Researcher: A methionine on a loop stands out in this site, among mostly helical residues. The target is a DUF2795 domain-containing protein from Cupriavidus, and the binder is a 91-residue minibinder.

Target sequence: MTTRTKQDHGTRSQAGEQGGKSGGGEDTGMPNPIELQRALKGVDYPASRDQLLDKAREAGADASITEALEGIPDREYEDPAQVSEAVAHKR

Starting binder: SNDDDDNKKTIRVLASIAEQFKEEVEELKGSKDDEDFEEKKEDLKENITIYLDIFKRKMAAVAKDDDDEASDDNEEKLKKWEELLDILDSI

Folding the sequences together gives this model.
Amino acid sequence: MTTRTKQDHGTRSQAGEQGGKSGGGEDTGMPNPIELQRALKGVDYPASRDQLLDKAREAGADASITEALEGIPDREYEDPAQVSEAVAHKR
Amino acid sequence: SNDDDDNKKTIRVLASIAEQFKEEVEELKGSKDDEDFEEKKEDLKENITIYLDIFKRKMAAVAKDDDDEASDDNEEKLKKWEELLDILDSI
């Protein structure tokens, strides 16, 4: 008699809450600001996108960093924080 | 007309960067037996110093606008930045 009710008893309602929520956050291809700044060490600001790319390549930056820099607007950047902001907002 | 917004955006980005530096400093404290510990430490100090200098300039720009609420909040952030350097000097 009671065996039918245990499956109705809330197995479905509990399972829907626990799964799937990854609150941990994942880097979806955006470079770490620390690694970005490390690659841009020694840049003379204000600097253009091309100057930033040249510096990052000279420093041997990962492809993720050079790809991010290629995606930012072609403008003058007054400091590394503006570069980090632009990288975060690309796309 | 956008210069106030740009300064406030940069300060917000800098706060996020400070939290990431804090995590890096905590990791470095736990890895003092690494052979590149001193190199990593000096690299972090240099990076934090660059961002601290930018933060101070943005604080000064915002303070000229007579915004008391932003000044109090930014002083707390400045203290956090300075604490990171203090920790690195002690390890």

How do they meet?

Modeller: The structures and all effects on binding come from computation, not experiment. Binder helix 1 runs along the target's Glu85, Ala81, Pro33 and Ile34. Helix 2 covers target residues 79 to 81 and Gln37, and forms salt bridges with Arg38 and Lys41.

Researcher: The first round changes binder helix 2 with Ile50Pro/Tyr51Phe. What happens?

Modeller: Predicted binding is essentially unchanged. Ile50 originally grazes the target's Gln37 and Pro80, while Tyr51 rests against both and Ala81. Proline usually strains a helix, but the variant's placement is too uncertain to interpret. The starting design remains the incumbent, the best so far.

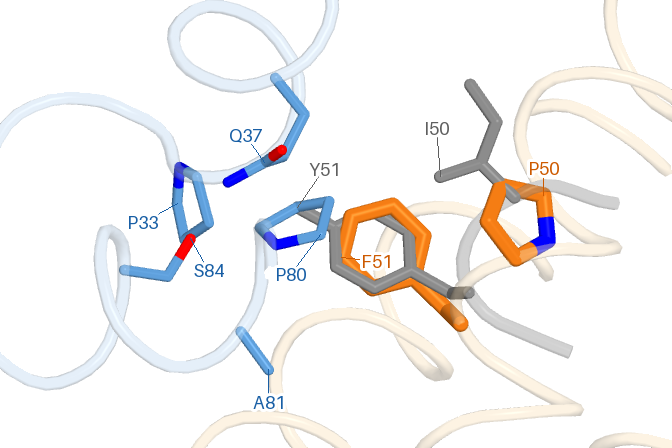
Ile50Pro/Tyr51Phe near target Gln37, Pro80 and Ala81, with old side chains gray, new ones orange and target residues blue. In every panel, a dashed line is a polar contact in that particular model; a bond that most other predictions lack is treated as absent in the text.

Researcher: And Ser16Tyr, in helix 1?

Modeller: It performs about like the incumbent in silico. Serine has no stable partner, whereas tyrosine reaches the target's loop methionine, Met30. That contact brings no evident benefit, and the change is dropped.

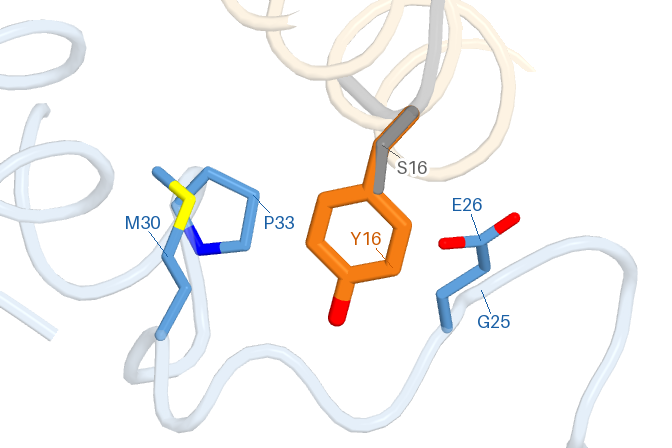
Ser16Tyr with target Met30 and Pro33.

Researcher: What does Ile54Ala do in helix 2?

Modeller: It leaves predicted binding about level and is not kept. Isoleucine lies against the target's Asp79, Pro80 and Ala81, while alanine only brushes Asp79 and Ala81. Bulk here seems dispensable in this design.

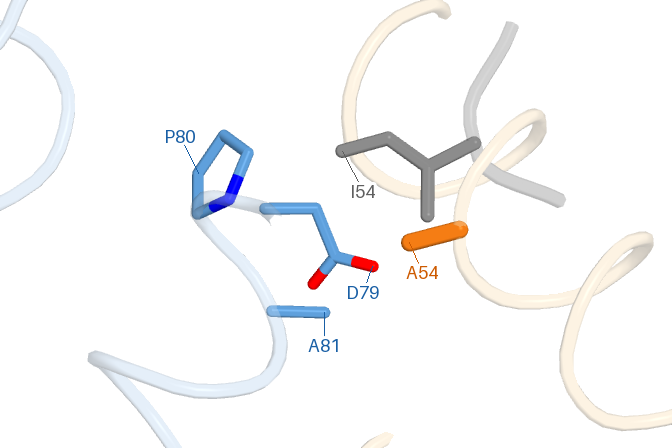
Ile54Ala beside target Asp79, Pro80 and Ala81.

Researcher: How about Ile17Ser in helix 1?

Modeller: Predicted binding hardly moves, so the incumbent stays. Serine still touches the target's Pro33, but the binder shifts. Its Asp6, Val13 and Ile50 gain target His89, Met30 and Ala81 respectively, while Val13 loses Glu85 and Ile54 loses Asp79. These exchanges may cancel.

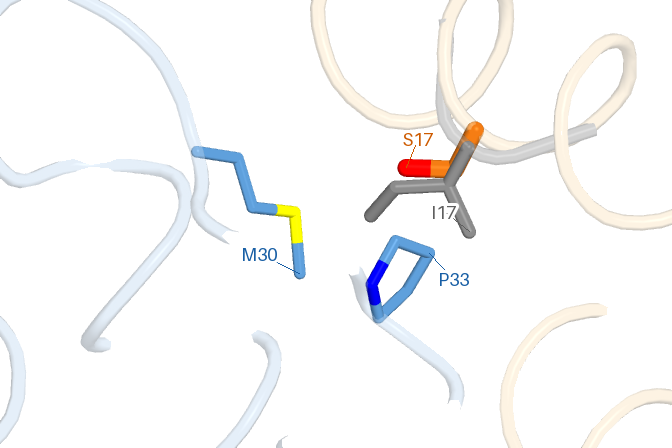
Ile17Ser with target Met30 and Pro33.

Researcher: What comes of Val13Ile/Tyr51Phe?

Modeller: The pair roughly ties in silico and is set aside. Val13, in helix 1, normally leans on the target's Glu85. Adding a carbon there and removing the hydroxyl at 51 are conservative changes, though the new contacts cannot be reliably assigned.

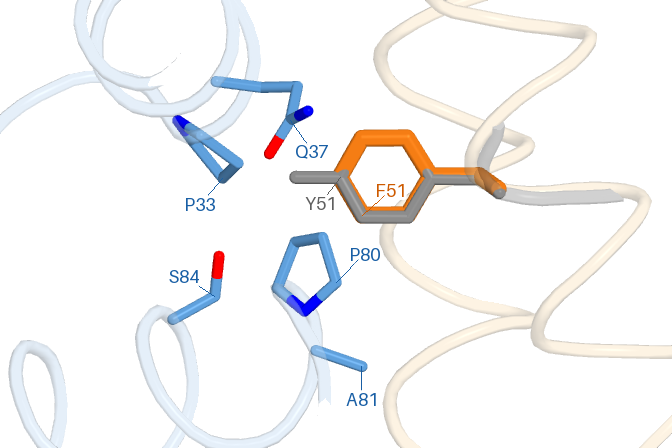
Tyr51Phe near target Gln37, Pro80 and Ala81.

Researcher: Next is Asp43Gln/Ile50Phe, both in helix 2.

Modeller: That underperforms in silico. Glutamine lacks the charge behind Asp43's salt bridge to the target's Arg38, and phenylalanine might crowd target Gln37 and Pro80. With no dependable pose, neither can be singled out.

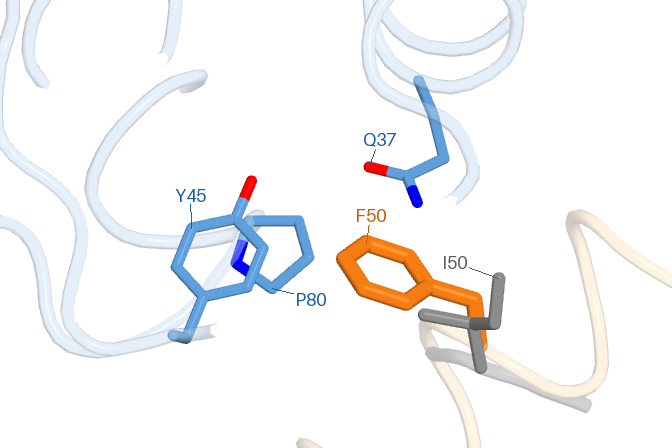
Ile50Phe near target Gln37 and Pro80.

Researcher: Does Glu24Lys, in helix 1, matter?

Modeller: Predicted binding is practically unchanged, and glutamate stays. It sits against the target's nonpolar Ile34, a contact that needs no particular charge. That might explain the tolerance, but the lysine variant's position is unresolved.

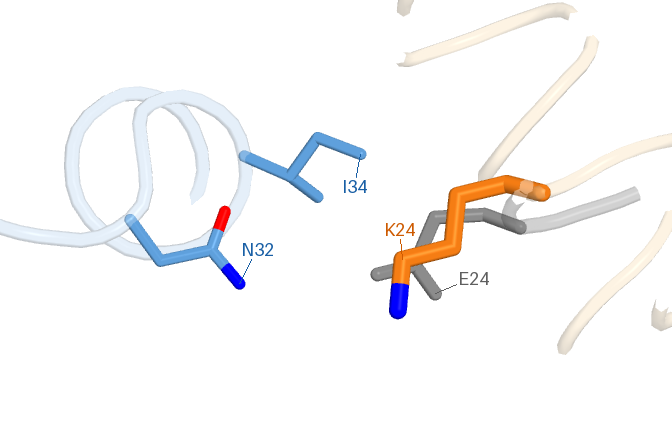
Glu24Lys beside target Asn32 and Ile34.

Researcher: And Phe21Tyr/Tyr51Arg?

Modeller: Predicted binding is reduced. Phe21, in helix 1, contacts the target's Ile34 and keeps its ring. Position 51 trades its ring for a flexible, charged chain, which may suit target Pro80 and Ala81 poorly. The pose is uncertain and the two effects are inseparable.

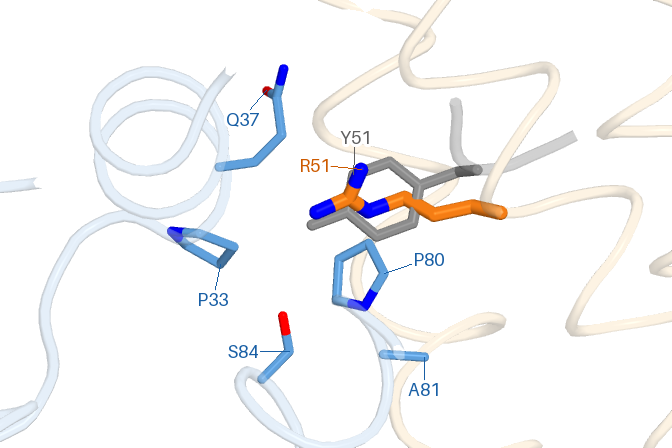
Tyr51Arg near target Gln37, Pro80 and Ala81.

Researcher: How does Val13Ala/Ile50Arg fare?

Modeller: It underperforms the incumbent in silico. Alanine offers the target's Glu85 less surface, and arginine brings positive charge toward a helix already carrying target Arg38 and Lys41. Either could hurt, but no trustworthy pose shows which.

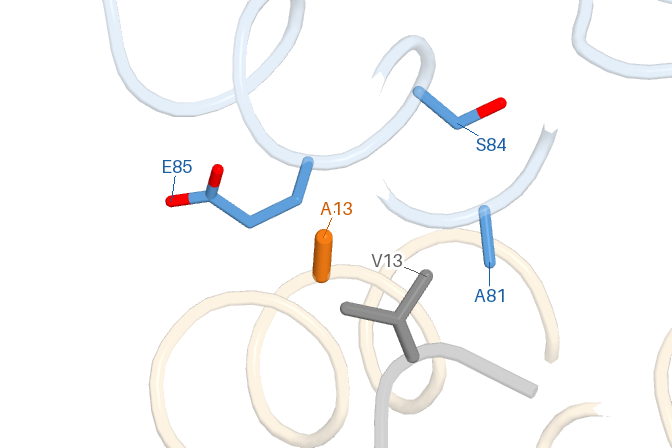
Val13Ala beside target Ala81, Ser84 and Glu85.

Researcher: What about Lys58Tyr, farther along helix 2?

Modeller: Predicted binding is improved, making this the incumbent. Lysine only skims the target's Asp79. Tyrosine lies against it and hydrogen-bonds to both Asp79 and Gln82. A rigid ring with a polar tip apparently suits this spot better than a flexible chain of complementary charge.

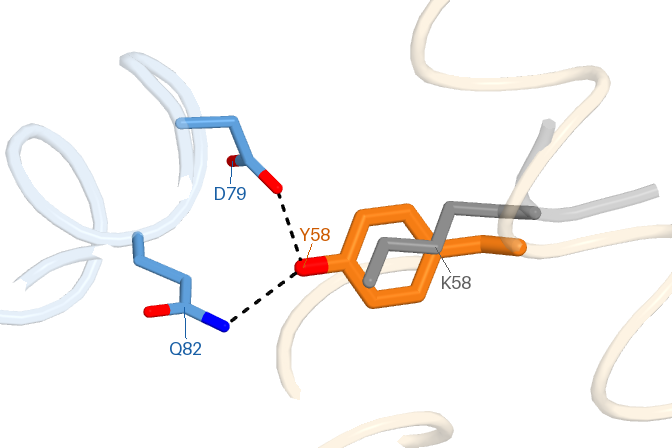
Lys58Tyr with target Asp79 and Gln82.

Researcher: On that background, Tyr51Leu/Ile54Met?

Modeller: It underperforms by a wide margin in silico. In the incumbent, Tyr51 meets the target's Gln37 and Ala81, and Ile54 meets Asp79 and Pro80. The variant cannot be placed reliably. Since alanine at 54 was tolerated earlier, losing the ring at 51 is a plausible cause, though methionine could also interfere.

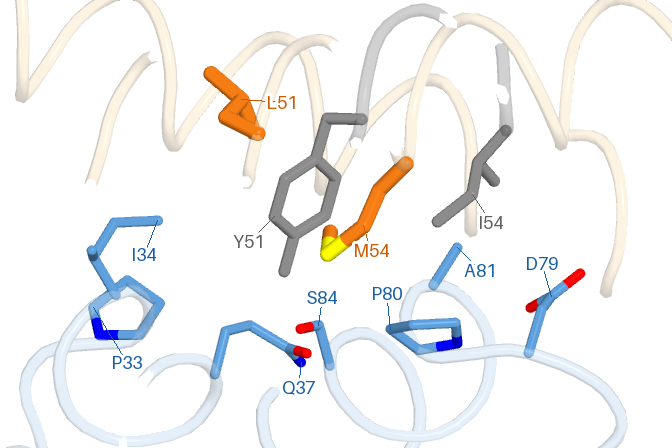
Tyr51Leu/Ile54Met near target Gln37, Asp79, Pro80 and Ala81.

Researcher: What is the result for Lys9Ala/Asp43Leu?

Modeller: A reduction in predicted binding. Lys9, in helix 1, lightly touches the target's Glu85, and Asp43 pairs with target Arg38. Removing both complementary charges may be the cost, although the resulting pose is unclear.

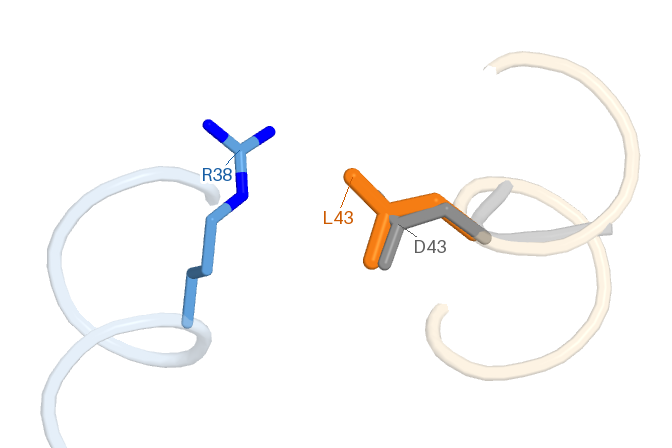
Asp43Leu beside target Arg38.

Researcher: And Ser16Tyr/Asn47Asp?

Modeller: This pair outperforms the incumbent in silico and replaces it. Tyr16 now rests on the target's Pro33, where serine had no lasting contact. In helix 2, Asn47 only grazed target Gln37, but aspartate forms salt bridges with Arg38 and Lys41, while binder Asp43 loses its own to Arg38. Ser16Tyr alone was neutral earlier, which points toward the new acid without isolating it on this background.

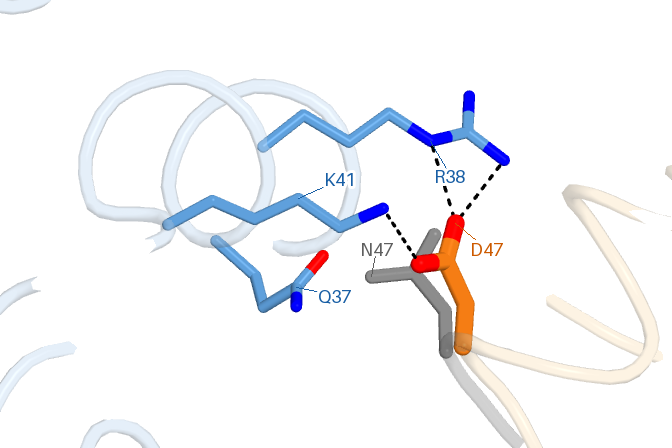
Asn47Asp with target Gln37, Arg38 and Lys41.

Researcher: What follows from Thr10Ala/Leu14Arg, in helix 1?

Modeller: Predicted binding is sharply reduced. Both original residues sit against the target's Ala81. Shrinking one and charging the other could spoil the fit around that methyl group, but without a credible pose this is inference.

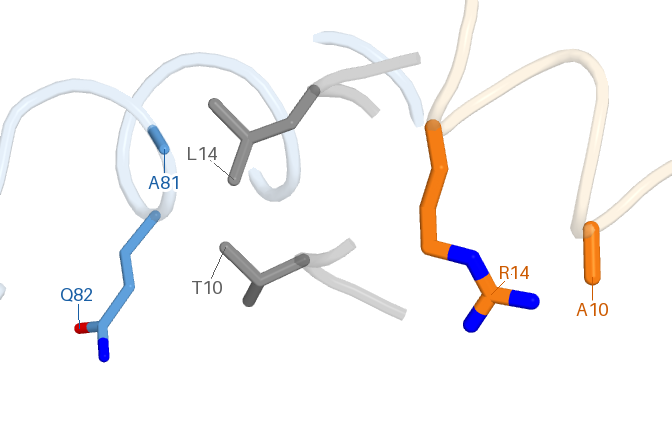
Thr10Ala/Leu14Arg near target Ala81 and Gln82.

Researcher: How does Lys9Arg/Phe21Tyr compare?

Modeller: It outperforms in silico, and both changes carry forward. Lysine simply lay against the target's Glu85, whereas arginine also forms a salt bridge with it and reaches His89. Tyr21 keeps the contact with target Ile34. Elsewhere, binder Tyr51 gains a hydrogen bond to Gln37, and binder Glu24 loses a salt bridge to Arg38. Arginine's broad charged tip may help, but credit belongs to the pair.

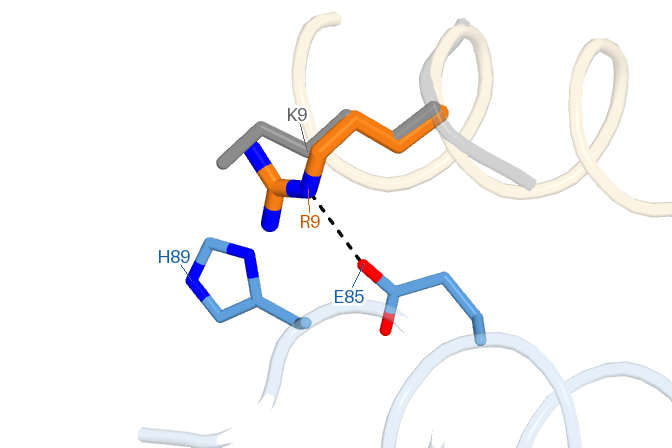
Lys9Arg with target Glu85 and His89.

Researcher: Then Thr10Ile/Glu23Lys, both in helix 1?

Modeller: Predicted binding is improved, and the incumbent takes both. Threonine touched the target's Ala81, while isoleucine spans Ala81, Gln82 and Glu85. Position 23 has no consistent partner before or after. The larger nonpolar side chain is the likelier contributor, though the charge reversal could act indirectly.

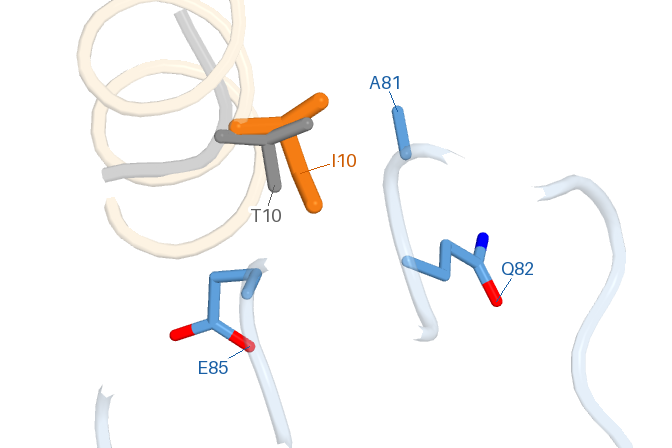
Thr10Ile against target Ala81, Gln82 and Glu85.

Researcher: And Asp6Tyr, near the start of that helix?

Modeller: The variant outperforms in silico and becomes the incumbent. Aspartate made no persistent contact. Tyrosine hydrogen-bonds to the target's Arg75 and lies across Gln82 and Glu85. It probably helps by extending the interface, and perhaps by removing a negative charge near Glu85.

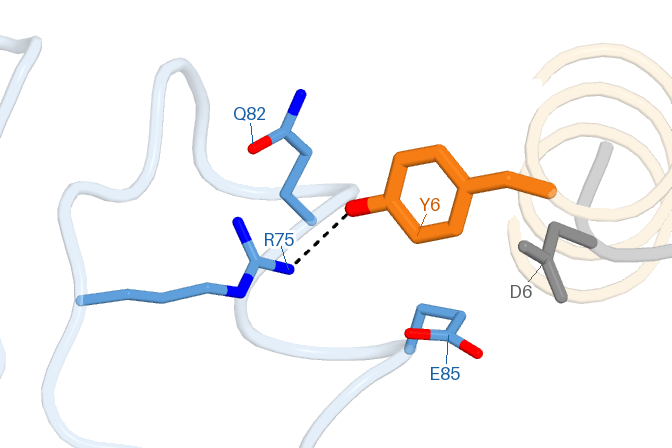
Asp6Tyr with target Arg75, Gln82 and Glu85.

Researcher: What does Tyr51Phe/Lys79Arg do?

Modeller: Little changes in predicted binding, and neither is kept. Binder position 79, in helix 3, stays clear of the target. Phe51 loses the hydrogen bond to target Gln37 but still touches it and adds Pro80. The pose shifts, and binder Asp47 now hydrogen-bonds to Gln37, possibly compensating.

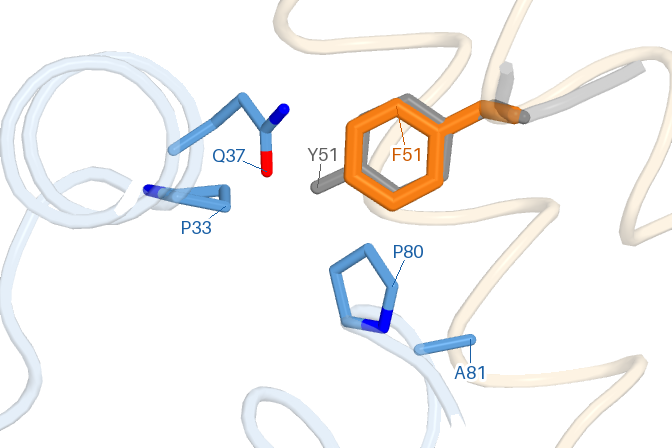
Tyr51Phe beside target Gln37 and Pro80.

Researcher: And Glu46Asp/Asp47Glu, in helix 2?

Modeller: Predicted binding is about the same, so the incumbent stands. Both original acids pair with the target's Lys41. The shorter Asp46 loses contact, while the longer Glu47 switches to target Arg38, which binder Glu24 also engages. One basic partner seems able to substitute for the other.

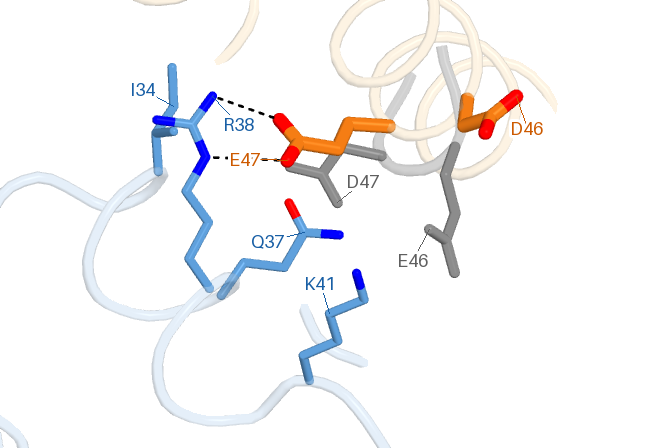
Glu46Asp/Asp47Glu with target Arg38 and Lys41.

Researcher: Which design is best overall?

Modeller: The one carrying Asp6Tyr/Lys9Arg/Thr10Ile/Ser16Tyr/Phe21Tyr/Glu23Lys/Asn47Asp/Lys58Tyr. It far outperforms the start in silico, with a confidently modelled interface.

Final binder: SNDDDYNKRIIRVLAYIAEQYKKEVEELKGSKDDEDFEEKKEDLKEDITIYLDIFKRYMAAVAKDDDDEASDDNEEKLKKWEELLDILDSI

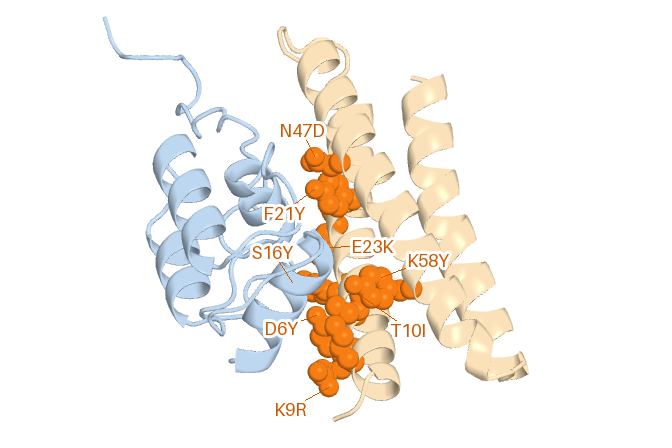
The final complex, with the target pale blue, the binder pale orange and side chains differing from the start as orange spheres.

Researcher: What does this target want from a binder?

Modeller: The predictions favor tyrosines at binder positions 6 and 58, the two changes that help on their own, hydrogen-bonding to target Arg75, Asp79 and Gln82. They also favor nonpolar side chains at binder 10, 13 and 14 along target Ala81 to Glu85, and an aromatic ring at 51 beside Gln37. In the final model, binder Tyr16, Ile17, Gln20 and Tyr21 cover the target's hydrophobic Met30, Pro33 and Ile34.

Charges are best matched, with binder Arg9 facing target Glu85, Arg57 facing Asp79, and acids at 46 and 47 facing Lys41 or Arg38. The predictions argue against arginine at binder 14, 50 or 51, alanine at 10 or 13, losing the ring at 51, and neutralizing Asp43 while it pairs with Arg38. Those cautions all come from paired changes, so each is provisional.